Nanobody variants against a DUF86 domain-containing protein

The target was a DUF86 domain-containing protein from Actinomycetes: MNQAGDSNQVQRTLKDILDFADEVDQYVIALGESNFHEHRPTEYVAEALLHRIGEAISRLPEDFTAAHPEVSWQKMKSMRNVVAHEYGFIDYHIVWRALSTKLPEDVAAIERILRHGDLSTPASP

The starting binder was a nanobody: QLQLVESGGGLVQAGGSMRLSCAASRNIAGDLMGWHRQAPGKQRELVAKISLTSTTYADSVKGRFTISRDNTKNTVYLQMNSLKVEDTAVYYCAAFDGDTFDMYWGQGTQVTVSS

The site combined helical target residues (K75, S78, M79, V82, I94, V95 and A98) with loop residues (E86, G88, F89, I90 and D91). The starting nanobody surrounded target F89 with L32, H36, L46, K49, A94 and M103, while F96 and F101 in its CDR3 loop lay against the helices. Numbering runs sequentially along each chain, without an antibody scheme.

All structures and effects on binding described here were computed, and none was measured. Each step was built on, and compared with, the best design so far, called the current lead.

Step 1 was L32->K/D99->P. In CDR1, L32 rested against target F89 and I90, and in CDR3, D99 made a backbone hydrogen bond to target K75. Predicted binding was greatly reduced, and the variant could not be placed reliably. Lysine probably brought a charge into a greasy contact, and proline may have distorted CDR3, but the effects could not be separated.

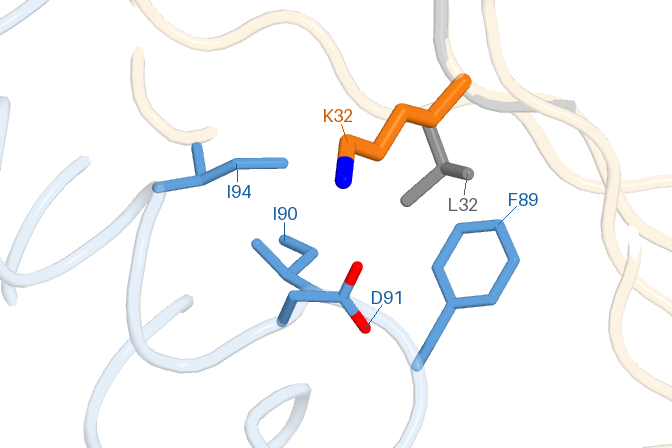
L32->K laid onto the earlier design's pose near target F89, I90, D91 and I94, with the old side chain gray, the new one orange and target residues blue. These views use one predicted model apiece and draw its polar contacts as dashes; the text goes by what most predictions agree on, which may be fewer bonds.

Step 2 made G98->P/F101->Y in CDR3. G98 only grazed target K75, whereas F101 lay against target K75, M79, V82 and A98. Predicted binding improved, and this became the current lead. Y101 touched target K75, S78, M79 and A98, P98 had no consistent partner, and binder K49 lost its salt bridge to target D91. Those contacts do not readily explain the gain, though proline may have stiffened the loop in a useful shape.

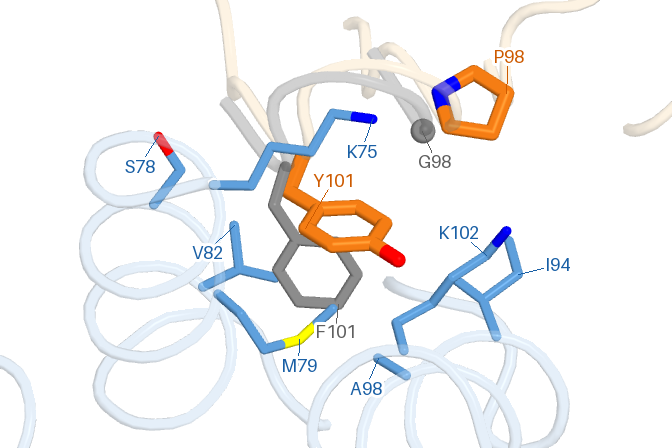
G98->P/F101->Y with target K75, S78, M79, V82 and A98.

Step 3, Y101->G/D102->G, removed that tyrosine from the target's helical surface, along with an aspartate that hydrogen-bonded to target S78. By the model, the variant was far less likely to bind. No dependable complex emerged. Adjacent glycines would be expected to leave the surface uncovered and make CDR3 floppier.

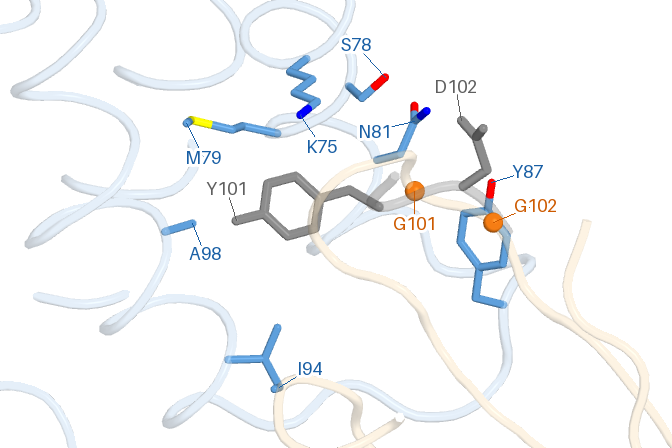
Y101->G/D102->G with target K75, S78, M79 and A98.

Step 4 was L32->I/Y101->M, changing the leucine on target F89 and I90 and the tyrosine on target K75, S78, M79 and A98. Predicted binding was reduced. I32 kept target F89 but lost I90, while M101 reached target K75, V82 and A98 but not S78 or M79. Binder F96 picked up target F89. Both replacements were hydrophobic, which suggests that shape mattered as well as greasiness.

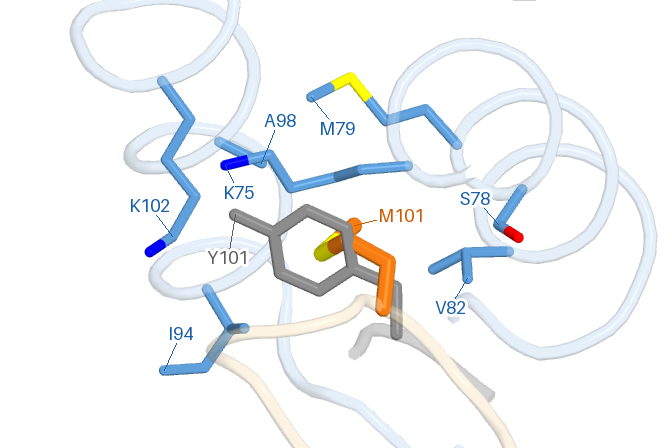
Y101->M with target K75, S78, M79, V82 and A98.

Step 5 combined A94->M/T100->Y in CDR3. Binder A94 sat against target F89, and T100 brushed target K75 and S78. The model rated this variant less likely to bind. M94 still met target F89, Y100 lay on target K75, and binder M103 reached target Y87. However, binder L32 and K49 stopped packing against F89, and D99 lost its hydrogen bond to K75. The long methionine may have crowded its neighbors away from the target's ring.

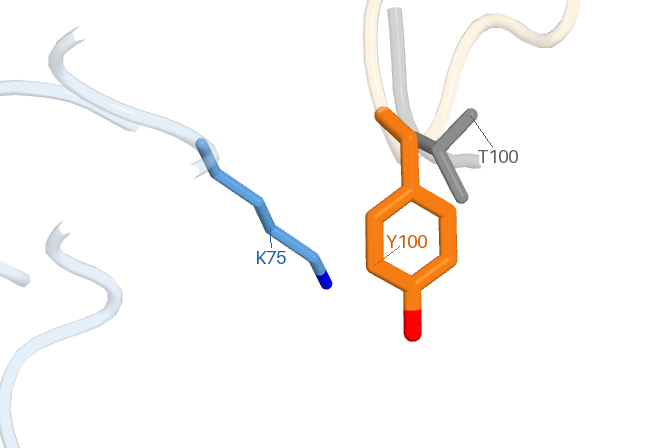
T100->Y with target K75.

Step 6, L32->Y/D99->Y, replaced the leucine touching target F89 and I90 and the aspartate bonded to target K75. Predicted binding fell steeply, with no trustworthy placement. A tyrosine at binder position 32 may have been too bulky or polar, although either mutation could have been responsible.

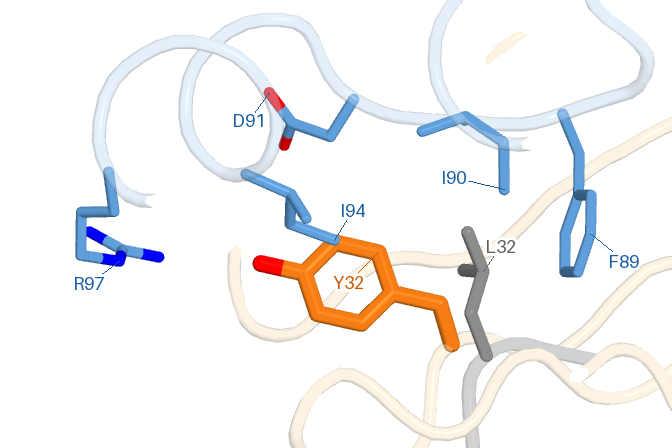
L32->Y with target F89, I90, D91, I94 and R97.

Step 7 was the single mutation G34->Y, at a CDR1 glycine in only faint contact with target F89. It made the nanobody far less likely to bind, by the model, and no clear binding arrangement was found. Glycine's lack of a side chain probably left room for F89, and tyrosine would have filled that room.

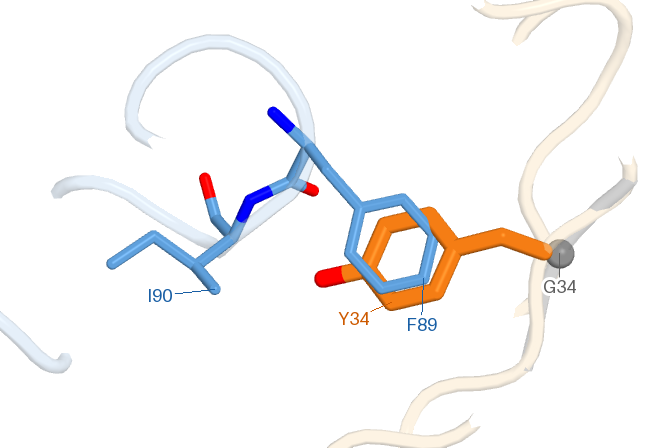
G34->Y laid onto the earlier design's pose, with target F89 and I90.

Step 8 made D99->S alone, at the residue with the backbone hydrogen bond to target K75. Predicted binding improved, and the serine joined the current lead. S99 itself only skimmed K75. Elsewhere, binder H36 and R44 reached target Y87 and K49 regained its salt bridge to target D91, while F96 lost target I94 and M103 lost target E86. The local contact does not account for the gain, so the smaller, neutral residue may have acted by letting the nanobody settle differently.

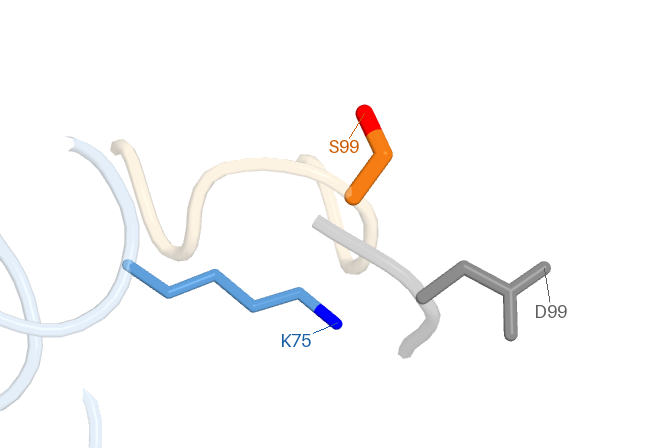
D99->S with target K75.

Step 9 was F96->L/Y101->F. In the current lead, F96 touched target V82 and I90, and Y101 touched target K75, S78, M79, V82 and A98, with a backbone hydrogen bond to N81. The result was more likely to bind, by the model, and both mutations were carried forward.

L96 kept the same partners, while F101 retained the tyrosine's packing and extended it to target I90, I94 and V95. Binder L32 and P98 also reached target I94, and K49 hydrogen-bonded to the backbone of target I90, although the Y87 contacts and D91 salt bridge disappeared. A smaller neighbor and the loss of a polar hydroxyl plausibly let the ring sink deeper among the target's hydrophobic side chains. Since tyrosine had been part of the gain in step 2, the preferred ring may depend on its surroundings.

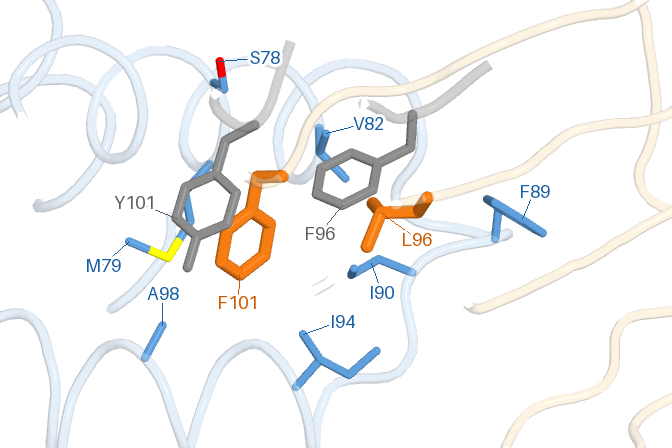
F96->L/Y101->F with target M79, V82, I90, I94 and A98.

Step 10, M33->Y/F101->M, changed a CDR1 methionine at the fringe of target F89 and the phenylalanine now nestled among target M79, V82, I94 and their neighbors. Predicted binding was greatly reduced, and the complex was too uncertain to read. A flexible methionine probably filled the pocket less well than a flat ring, though Y33 may also have disturbed CDR1.

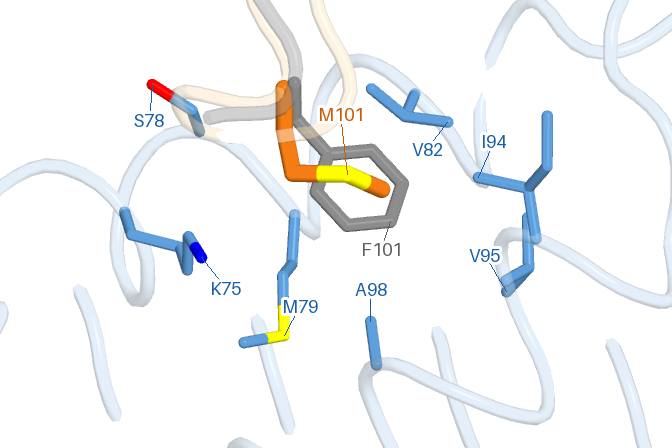
F101->M with target M79, V82, I94, V95 and A98.

Step 11 was L32->I/F101->I. L32 lay across target F89, I90 and I94, and F101 occupied the helical pocket. By the model, binding became far less likely, with no reliable fit. Isoleucine branches close to the backbone and may have matched neither leucine's shape nor phenylalanine's reach.

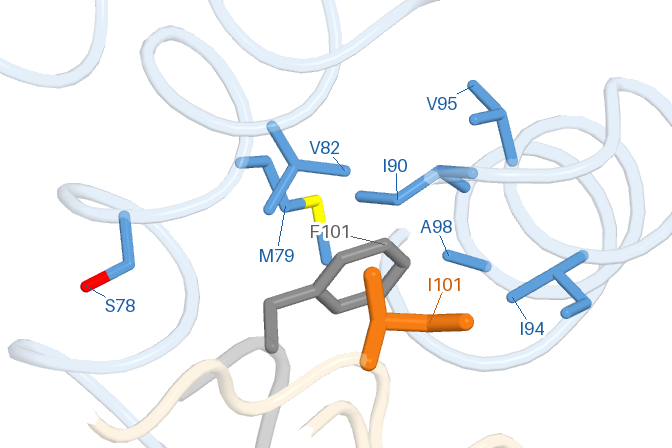
F101->I with target M79, V82, I90, I94 and V95.

Step 12 paired G34->L/D102->S. G34 lay just within reach of target F89, and D102 by now only brushed target S78. Predicted binding dropped sharply, and the nanobody had no well-defined position. As in step 7, a side chain at position 34 probably obstructed F89, though the serine could have contributed.

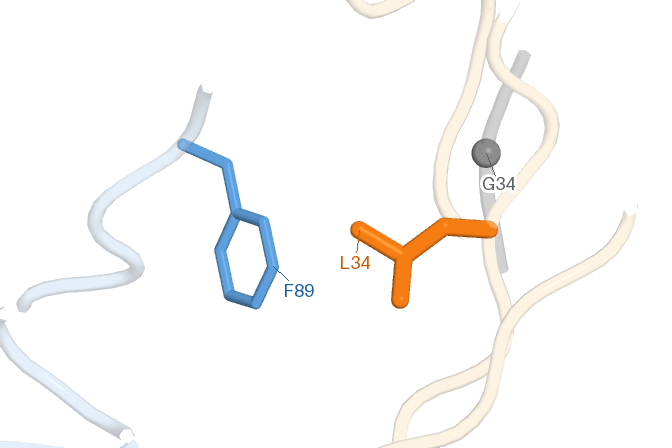
G34->L with target F89.

Step 13, L32->P/L96->R, replaced the leucine on target F89, I90 and I94 and the leucine on target V82 and I90. The model judged the variant much less likely to bind and gave no convincing complex. Proline may have bent CDR1, and arginine would have put a charge against a nonpolar surface.

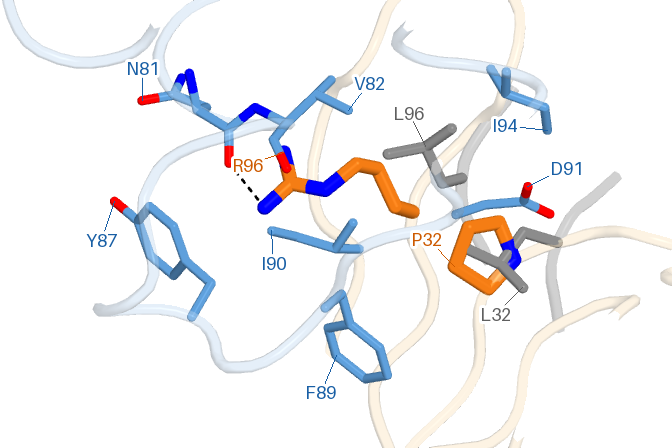
L32->P/L96->R with target V82, F89, I90 and I94.

Step 14 was L32->F/G34->Y, at the leucine covering target F89, I90 and I94 and the glycine next to F89. Predicted binding was strongly reduced, leaving no dependable contacts to inspect. G34->Y alone had done similar damage in step 7, so this said little about phenylalanine at position 32.

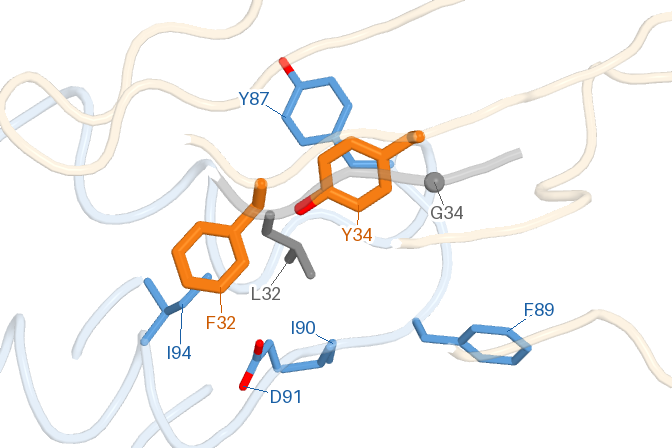
L32->F/G34->Y with target Y87, F89, I90 and I94.

Step 15 made L96->S/D102->S. L96 pressed on target V82 and I90, while D102 lightly touched target S78. This variant was far less likely to bind, by the model, and its placement was uncertain. A small polar serine at 96 probably left a hydrophobic gap. Yet every variant that lost D102 fared badly, so a role for that aspartate could not be excluded.

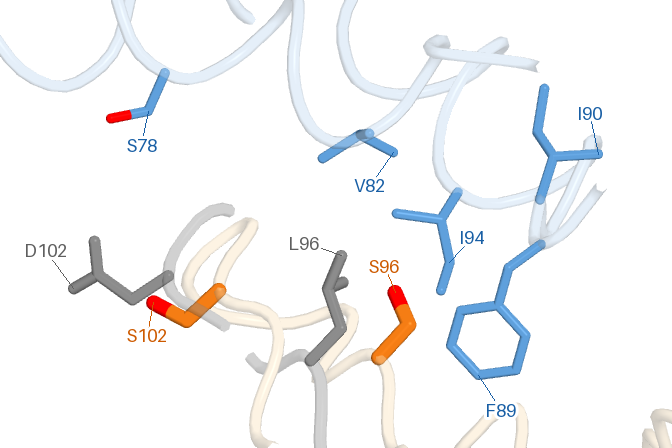
L96->S/D102->S with target S78, V82 and I90.

Step 16 was S51->Y/A94->V. In CDR2, S51 scarcely reached target D91, and binder A94 sat against target F89. Predicted binding improved, making this the current lead. Y51 lay against target D91 and I94, and V94 kept the contact with target F89. The tyrosine probably widened the interface, and valine may have fitted more snugly without the crowding suspected for methionine. Neither was tested alone.

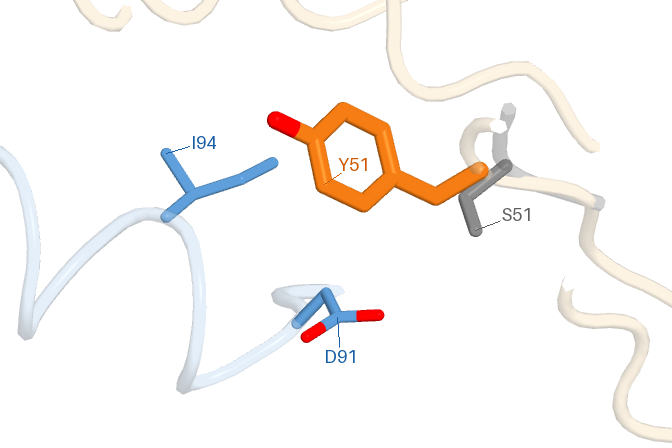
S51->Y with target D91 and I94.

Step 17, F101->M/M103->I, changed the ring in the helical pocket and a methionine spanning target V82, E86 and F89. Predicted binding was greatly reduced. M101 held on to target S78, M79, V82 and I94 but lost K75, I90, V95 and A98, and I103 touched only target E86. Binder L96 shifted from target I90 to I94. Thinner packing on both the helices and the loop was the likely cause.

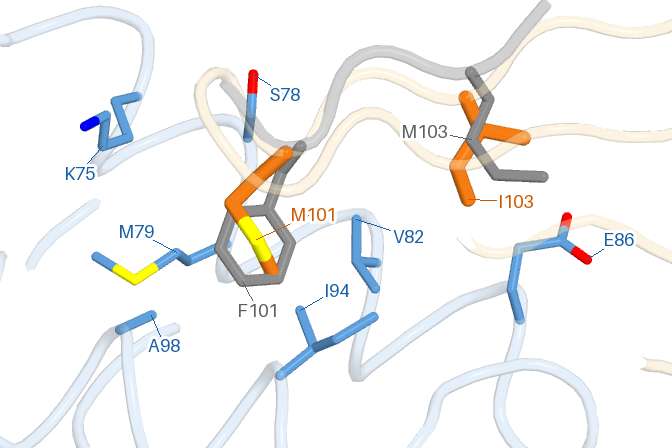
F101->M/M103->I with target S78, M79, V82, E86 and I94.

Step 18 was L32->P/Y51->E. L32 touched target F89, I90 and I94, and Y51 touched target D91 and I94. By the model, the variant was much less likely to bind, and no credible arrangement appeared. Proline probably sacrificed the leucine's packing, while glutamate may have been repelled by target D91.

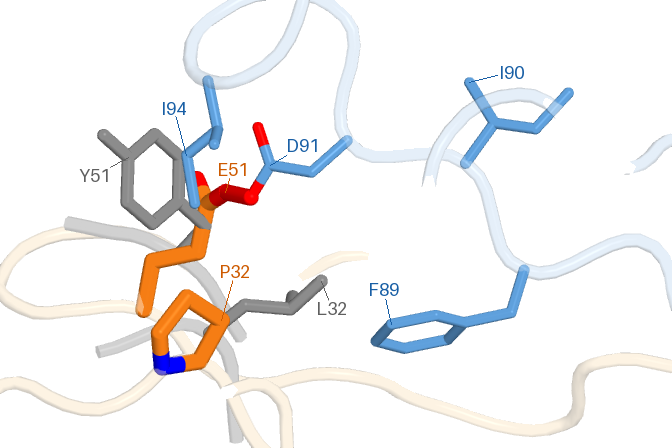
L32->P/Y51->E with target F89, I90, D91 and I94.

The best design overall came from step 16. It differed from the start by S51->Y/A94->V/F96->L/G98->P/D99->S, with position 101 back at phenylalanine. By the model it was far more likely to bind than the start, and its interface was predicted with confidence.

Its sequence was: QLQLVESGGGLVQAGGSMRLSCAASRNIAGDLMGWHRQAPGKQRELVAKIYLTSTTYADSVKGRFTISRDNTKNTVYLQMNSLKVEDTAVYYCVALDPSTFDMYWGQGTQVTVSS

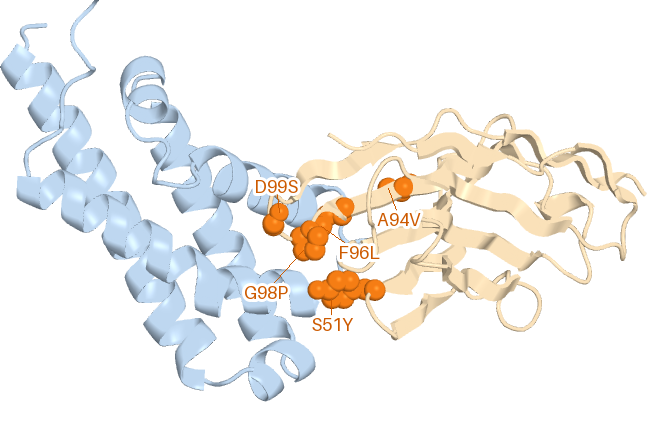
The whole final complex, with the target pale blue, the binder pale orange and side chains that differ from the start as orange spheres.

The predictions favor a binder that both fills the target's helical pocket and makes room for target F89. For the pocket, lined by target M79, V82, I90, I94, V95 and A98, they favor an aromatic ring at binder position 101, best as phenylalanine beside leucine at 96. Around target F89, they favor leucine at binder position 32, glycine at 34, a compact residue such as valine at 94 and methionine at 103. Binder H36 also touched F89, and K49 hydrogen-bonded to the backbone of target G88, F89 and I90, though neither was varied. At the rim, the preferred design had tyrosine at 51 over target D91 and I94, proline at 98 against target I94, and serine at 99 with a backbone hydrogen bond to target K75.

The predictions argue against bulk at binder position 34, nonaromatic residues at 101, and charged or polar replacements for the leucines at 32 and 96. Even the conservative isoleucine at 32 appeared only in losing variants. Only G34->Y and D99->S were tested singly, so the other preferences are inferences from paired mutations and modelled contacts.